# Designing a minibinder for a Duganella DUF1016 domain

A single tryptophan stands out in the binding site on the DUF1016 N-terminal domain-containing protein from Duganella. Around it, helices and loops offer a mix of hydrophobic, polar and charged side chains to a 63-residue, three-helix minibinder. All structures and binding outcomes here are computational predictions, not measurements.

Target sequence: MDNSEGVLAKELESLHAELRALIASSRQRLAVTVNAELSQLYWSVGRRLSVEVLAGERARYGVQLMKRLGERLEREFGRGFEVQNLRRMVQFSQAFSRAEIVAPLMRQLSWSHFVLLIPMKSEAARMYYAQQSAADYWGVMELRRQIERKPYELTH

Starting binder: MSEAQRKLEKMFSIAVEKYQEFKEQGDEKKAVKVLNLVGRLDEALENGGDSEEVEKLFKEFVS

Modelled complex:
């Protein structure tokens, strides 16, 4: 009885699984790089808007200026630049004001992680959840779950 | 793995490739546009995002 077809099928399945793992690993490394670049862009935009809109000569027209900028930037660069997200970029730069502290987190977290972290009122809690997300490889849904459980607040 | 997950992986790979191409070409407008799309695709892949919303994002990319 010839088992060569069974051996070939088994080898094919094993090789297929190995190649799938390699492709997934490569995608993950690229995602880390791209997410860091996106977060850095958003932080830089938020910082510039914070200086120009909230603290500068234009502060009294800030709401109107942000809306007009959002409309133009969204037309030019897409939905990532609608006014609600511009406000989040400002809040991002204010909540994580020290570039040397946030830069490592950008390499591990996505913008969606920061969107969850930005509205937290406790700076200590915000940093705890950011660092735990990075250390334990939490996705956004797991981060949301942890924030709702409040393990930092209950143990500190 | 679901068919939606496989579709997201294919869209992610295409978007990353286009991002690198636009950066090499110096097309900053398209590079920034695709950068945002890659980030949203990655989030959908990691966290089980709604495939219909991601398909809308991809259609925006190709239009």

Each candidate is built from the best design so far and compared with it. Substitutions always refer to the binder.

## 1. V16T

Binder V16, in helix 1, rests against target L30. It would seem that V16T leaves predicted affinity much higher, and the substitution is carried forward. Threonine packs on target V34 instead, while binder L35 gains contact with target L41. Since threonine keeps valine's branched shape and shows no new hydrogen bond, the benefit may come from better seating of the helices.

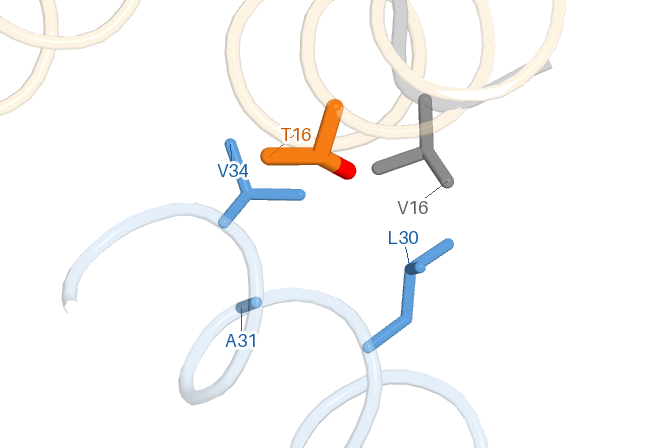
V16T with target L30, A31 and V34; in all close-ups the old side chain is gray, the new one orange and target residues blue. Each close-up shows one of several predicted models, with close polar atoms joined by dashes; only those that persist from model to model count as bonds in the text.

## 2. Y19F, K29M and D42H

In helix 1, binder Y19 packs on target V34 and E37 and hydrogen-bonds to E37. In helix 2, K29 lies against target E76 and F77, and D42 hydrogen-bonds to target S112. In this model, the three substitutions appear to leave the binder far worse at binding. No reliable docked structure emerges. Losing the tyrosine hydroxyl or the aspartate carboxylate could be responsible, but the effects cannot be separated.

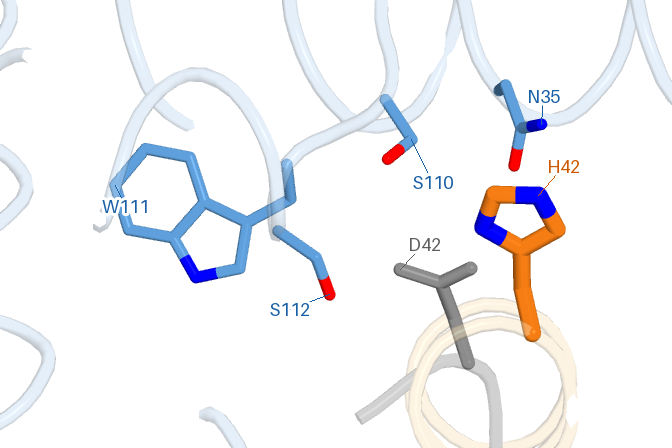
D42H with target N35, S110, W111 and S112.

## 3. N36Q

Binder N36, in helix 2, hydrogen-bonds to target Y42 and packs on target G80 and F81. The predicted binding outcome for N36Q is a loss. Glutamine keeps the Y42 bond and adds bonds to the target backbone at F77 and G80, but the binder shifts, and helix 1 loses contacts with target L30 and V34. The extra methylene probably buys local bonds at the expense of the overall fit.

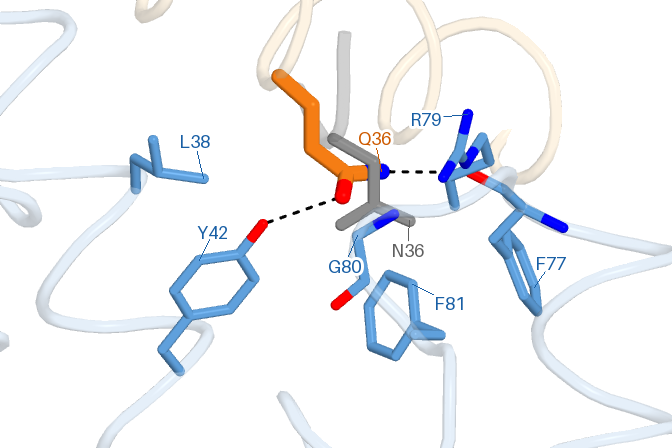
N36Q with target residues including Y42, F77, G80 and F81.

## 4. F12W, D42N and K56N

Binder F12, in helix 1, touches target A31, D42 bonds to target S112, and K56, in helix 3, has no lasting contact. The combination is worth a look, because it severely impairs modelled binding. W12 still touches A31 and N56 stays unengaged, but N42 leaves S112 for target N35, and binder E43 loses target W111. Disruption around S112 is a plausible cause, though D42N is not tested alone.

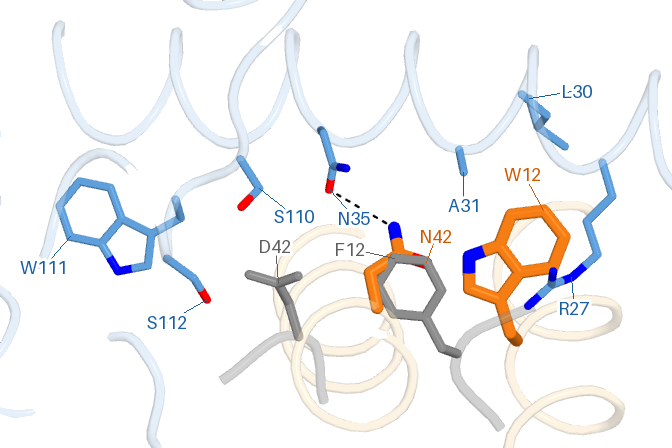
D42N and F12W with target residues including A31, N35, W111 and S112.

## 5. L35I

Binder L35, in helix 2, packs against target L38 and L41. The L35I substitution sharply reduces predicted affinity. Isoleucine touches target V34, E37 and L38 but no longer reaches L41. The two side chains are isomers, so shape is the likely issue: leucine branches farther from the backbone, which seems to suit this hydrophobic patch.

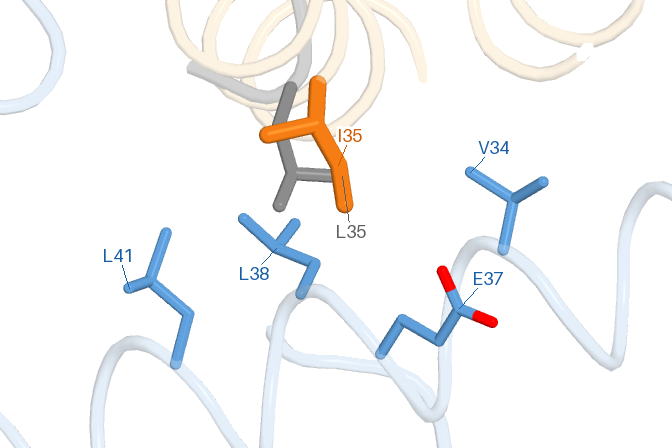
L35I with target V34, E37, L38 and L41.

## 6. E46L

Near the end of helix 2, binder E46 lies against target S112 and V140. It would seem that E46L leaves predicted affinity about where it was, and it is not kept. Leucine adds packing on target L116 and R144, plus a backbone hydrogen bond to R144. A longer list of contacts need not mean a better interface.

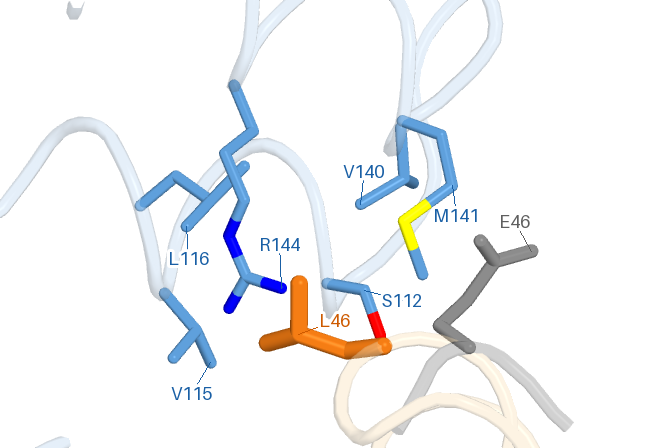
E46L with target residues including S112, L116, V140 and R144.

## 7. K23S

Binder K23, in helix 1, forms a salt bridge with target E37. In this model, K23S appears to leave the binder much worse at binding, and the complex can no longer be placed with confidence. Serine is short and uncharged, so it presumably cannot replace an ion pair that helps anchor helix 1.

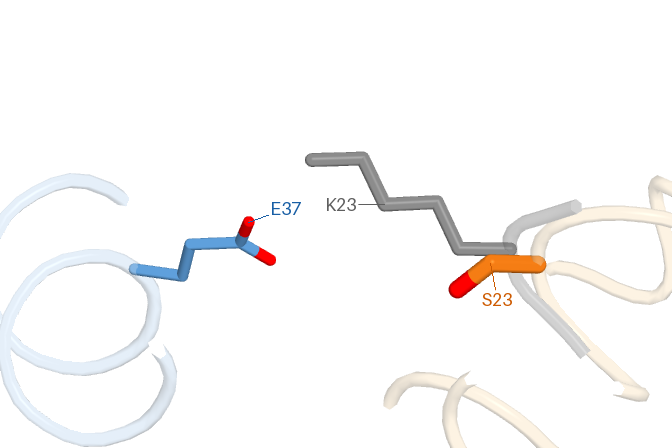
K23S with target E37.

## 8. E46H

This candidate returns to binder E46, which packs on target S112 and V140. The computed binding outcome for E46H is a gain, and the candidate becomes the best design so far. Histidine keeps both contacts and adds a backbone hydrogen bond to target R144. Leucine also makes that bond and removes the charge, without benefit, so the contacts do not explain the difference.

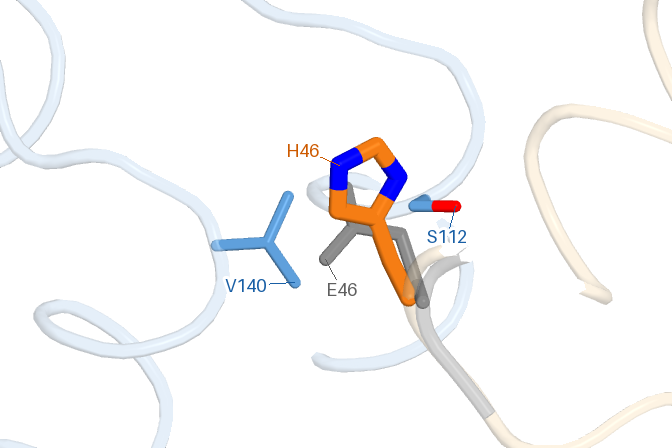
E46H with target S112 and V140.

## 9. G39N

Binder G39, in helix 2, only grazes target L38 and W111. G39N is worth a look, because it greatly weakens predicted binding. The model finds no convincing arrangement for the pair. Glycine has no side chain and probably lets the helix approach these bulky residues closely, leaving no room for asparagine.

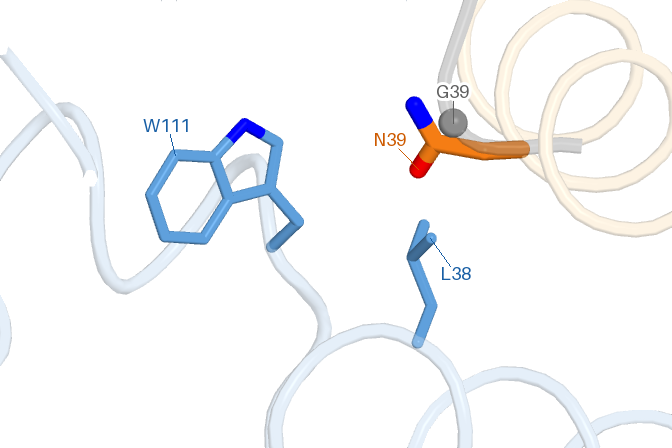
G39N with target L38 and W111.

## 10. K33E, N36Q and L57M

In helix 2, binder K33 packs on target F77 and N36 bonds to target Y42; in helix 3, L57 touches target R79. Together, the substitutions strongly reduce predicted affinity. E33 scarcely reaches F77, Q36 keeps Y42 and adds a bond to the R79 backbone, and M57 still touches R79. Binder L35 also loses target L41, and H46 loses S112. N36Q is unfavorable alone, and the charge reversal at 33 may add to its cost.

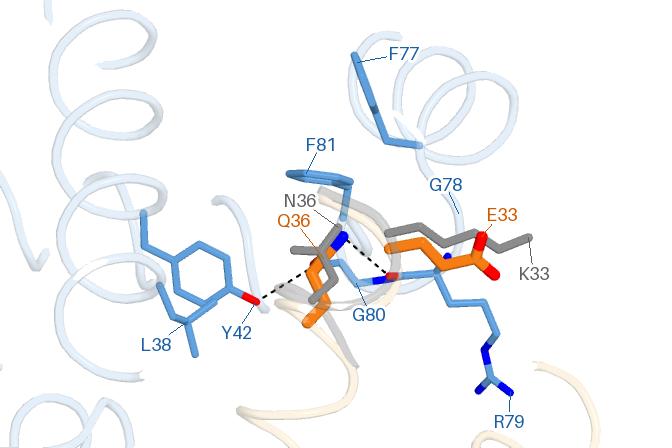
N36Q and K33E with target residues including Y42, F77, R79, G80 and F81.

## 11. V62F

Binder V62, near the end of helix 3, makes no steady contact with the target. It would seem that V62F leaves modelled affinity essentially unchanged, and valine stays. Phenylalanine finds no partner either, probably because the position lies outside the interface.

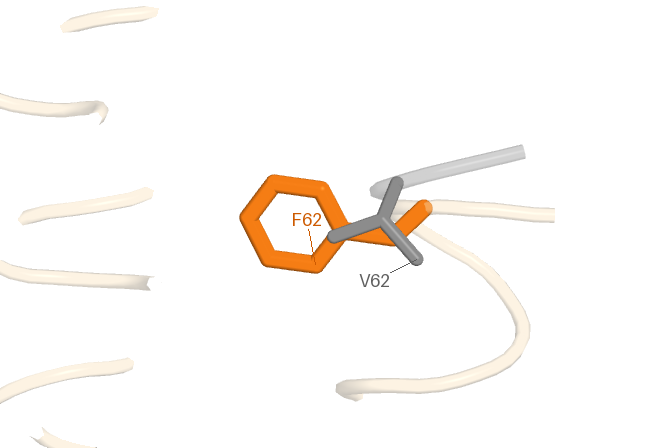
V62F, with no target residue close enough to be drawn.

## 12. V32M

Binder V32, in helix 2, sits against the aromatic rings of target F77 and F81. In this model, V32M appears to leave the binder worse at binding. Methionine keeps both contacts and also reaches target L41, so lost packing does not account for the result. A long, flexible chain may simply fit less well than compact valine.

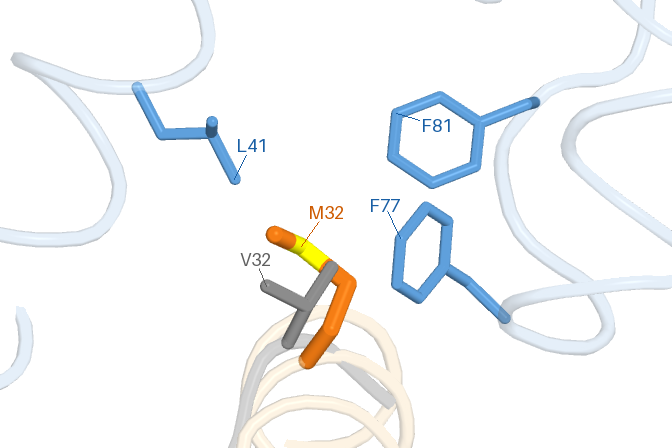
V32M with target L41, F77 and F81.

## 13. K23E, K29D and N47Q

Binder K23 pairs with target E37, K29 packs on target E76 and F77, and N47, in the loop after helix 2, hydrogen-bonds to target S112 and R144. The predicted binding outcome for this trio is a large loss. Q47 still bonds to both partners, but E23 disengages, D29 only brushes F77, and binder Y19 loses its bond to E37. Both new acids replace lysines near target glutamates, so repulsion is plausible. Given K23S, losing K23 may be enough by itself.

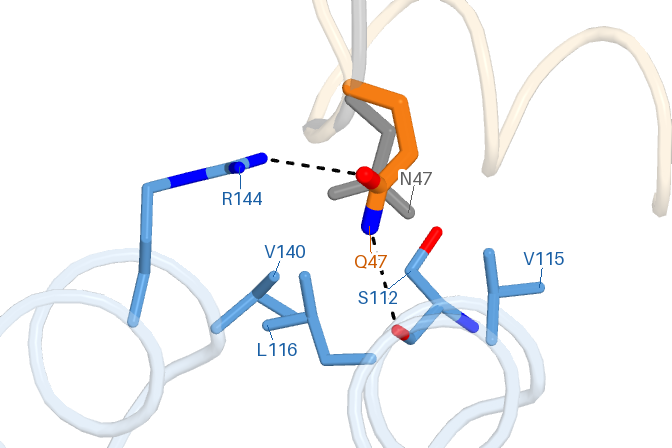
N47Q with target S112, V115, L116, V140 and R144.

## 14. N47S

Here binder N47, with its bonds to target S112 and R144, changes alone. N47S is worth a look, because it hardly moves predicted binding, and it is not adopted. Serine gives up those bonds and makes only a glancing contact with R144, while binder L57 loses target R79. The loop's hydrogen bonds apparently contribute little.

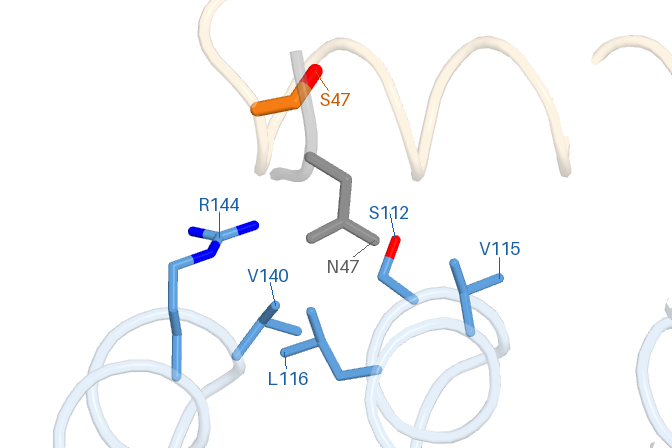
N47S with target S112, V115, L116, V140 and R144.

## 15. E53S

Binder E53, in helix 3, forms a salt bridge with target R79. The E53S substitution is roughly neutral with respect to predicted affinity, and glutamate stays. Serine has no lasting target contact, and binder H46 loses its packing on target S112. Unlike the K23 bridge, this ion pair seems dispensable, perhaps because water competes well for both charges.

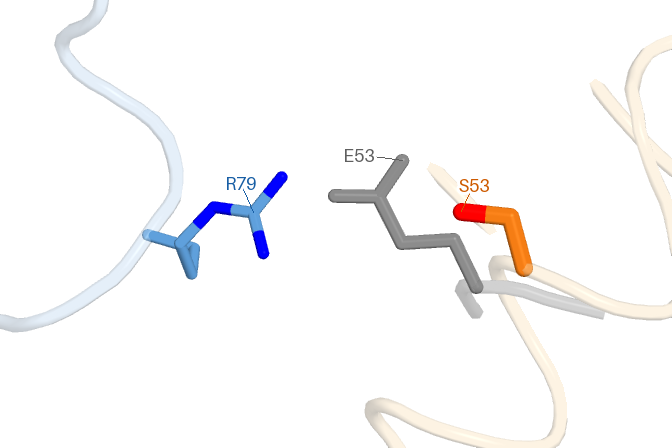
E53S with target R79.

## 16. L35M

This candidate revisits binder L35, set against target L38 and L41. It would seem that L35M leaves predicted affinity far lower. Like isoleucine, methionine touches target V34, E37 and L38 and misses L41. The binder also shifts, gaining hydrogen bonds elsewhere but losing packing at T16, Y19 and N36. Both replacements suggest that this spot needs leucine's shape as well as its hydrophobicity.

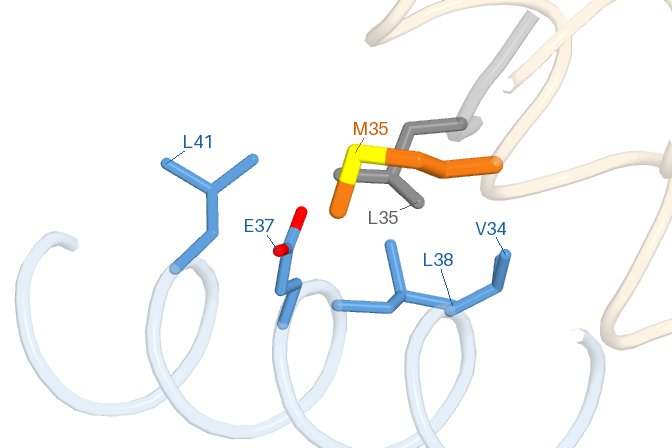
L35M with target V34, E37, L38 and L41.

## 17. E43L, H46N and N47D

In helix 2, binder E43 forms a salt bridge with target R88 and both bonds to and packs on target W111, while H46 contacts target S112, V140 and R144. N47 bonds to S112 and R144. In this model, the three substitutions appear to leave the binder better at binding, and all are kept. L43 trades polar contacts for packing on target W111, S112 and V115. N46 retains histidine's contacts and adds a bond to S112, while D47 disengages. Hydrophobic cover for the tryptophan may help, but no substitution can be credited individually.

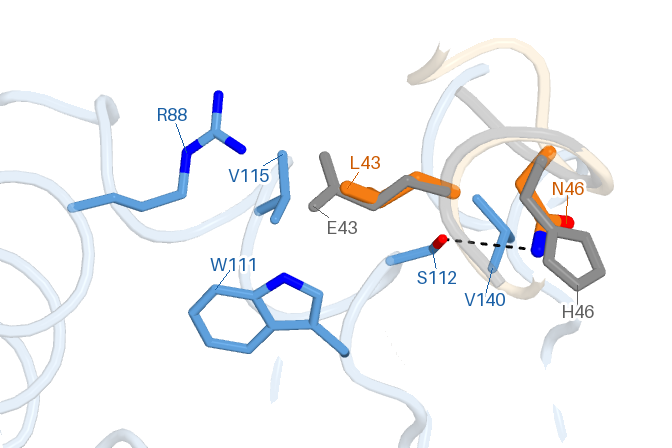
E43L and H46N with target R88, W111, S112, V115 and V140.

## The resulting design

Candidate 17 is the best overall. It carries V16T, E43L, E46N and N47D relative to the start, is predicted to bind far better, and has a confidently modelled interface.

Final binder: MSEAQRKLEKMFSIATEKYQEFKEQGDEKKAVKVLNLVGRLDLALNDGGDSEEVEKLFKEFVS

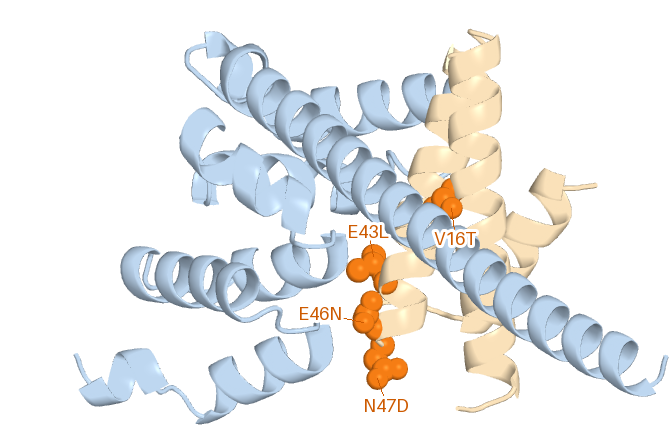
The final complex, with the target pale blue, the binder pale orange and side chains that differ from the start as orange spheres.

## What this target wants from a binder

The predictions favor a close-fitting helix 2, with compact valine at 32 against target F77 and F81, leucine at 35 against L38 and L41, asparagine at 36 bonded to Y42, and glycine at 39 beside W111. On helix 1, they favor threonine at 16 near target L30 and V34, and lysine at 23 paired with E37.

Other preferences rest on combined substitutions and are less certain. They include tyrosine at 19 for target E37, lysines at 29 and 33 near F77, aspartate at 42 and asparagine at 46 for S112, and leucine at 43 for W111 and V115. Positions 47, 53 and 62 appear tolerant.

The predictions argue against lengthening the side chains at 32, 36 or 39, reshaping the one at 35, or removing the positive charge at 23. On this target, preserving the modelled fit seems to matter more than adding contacts.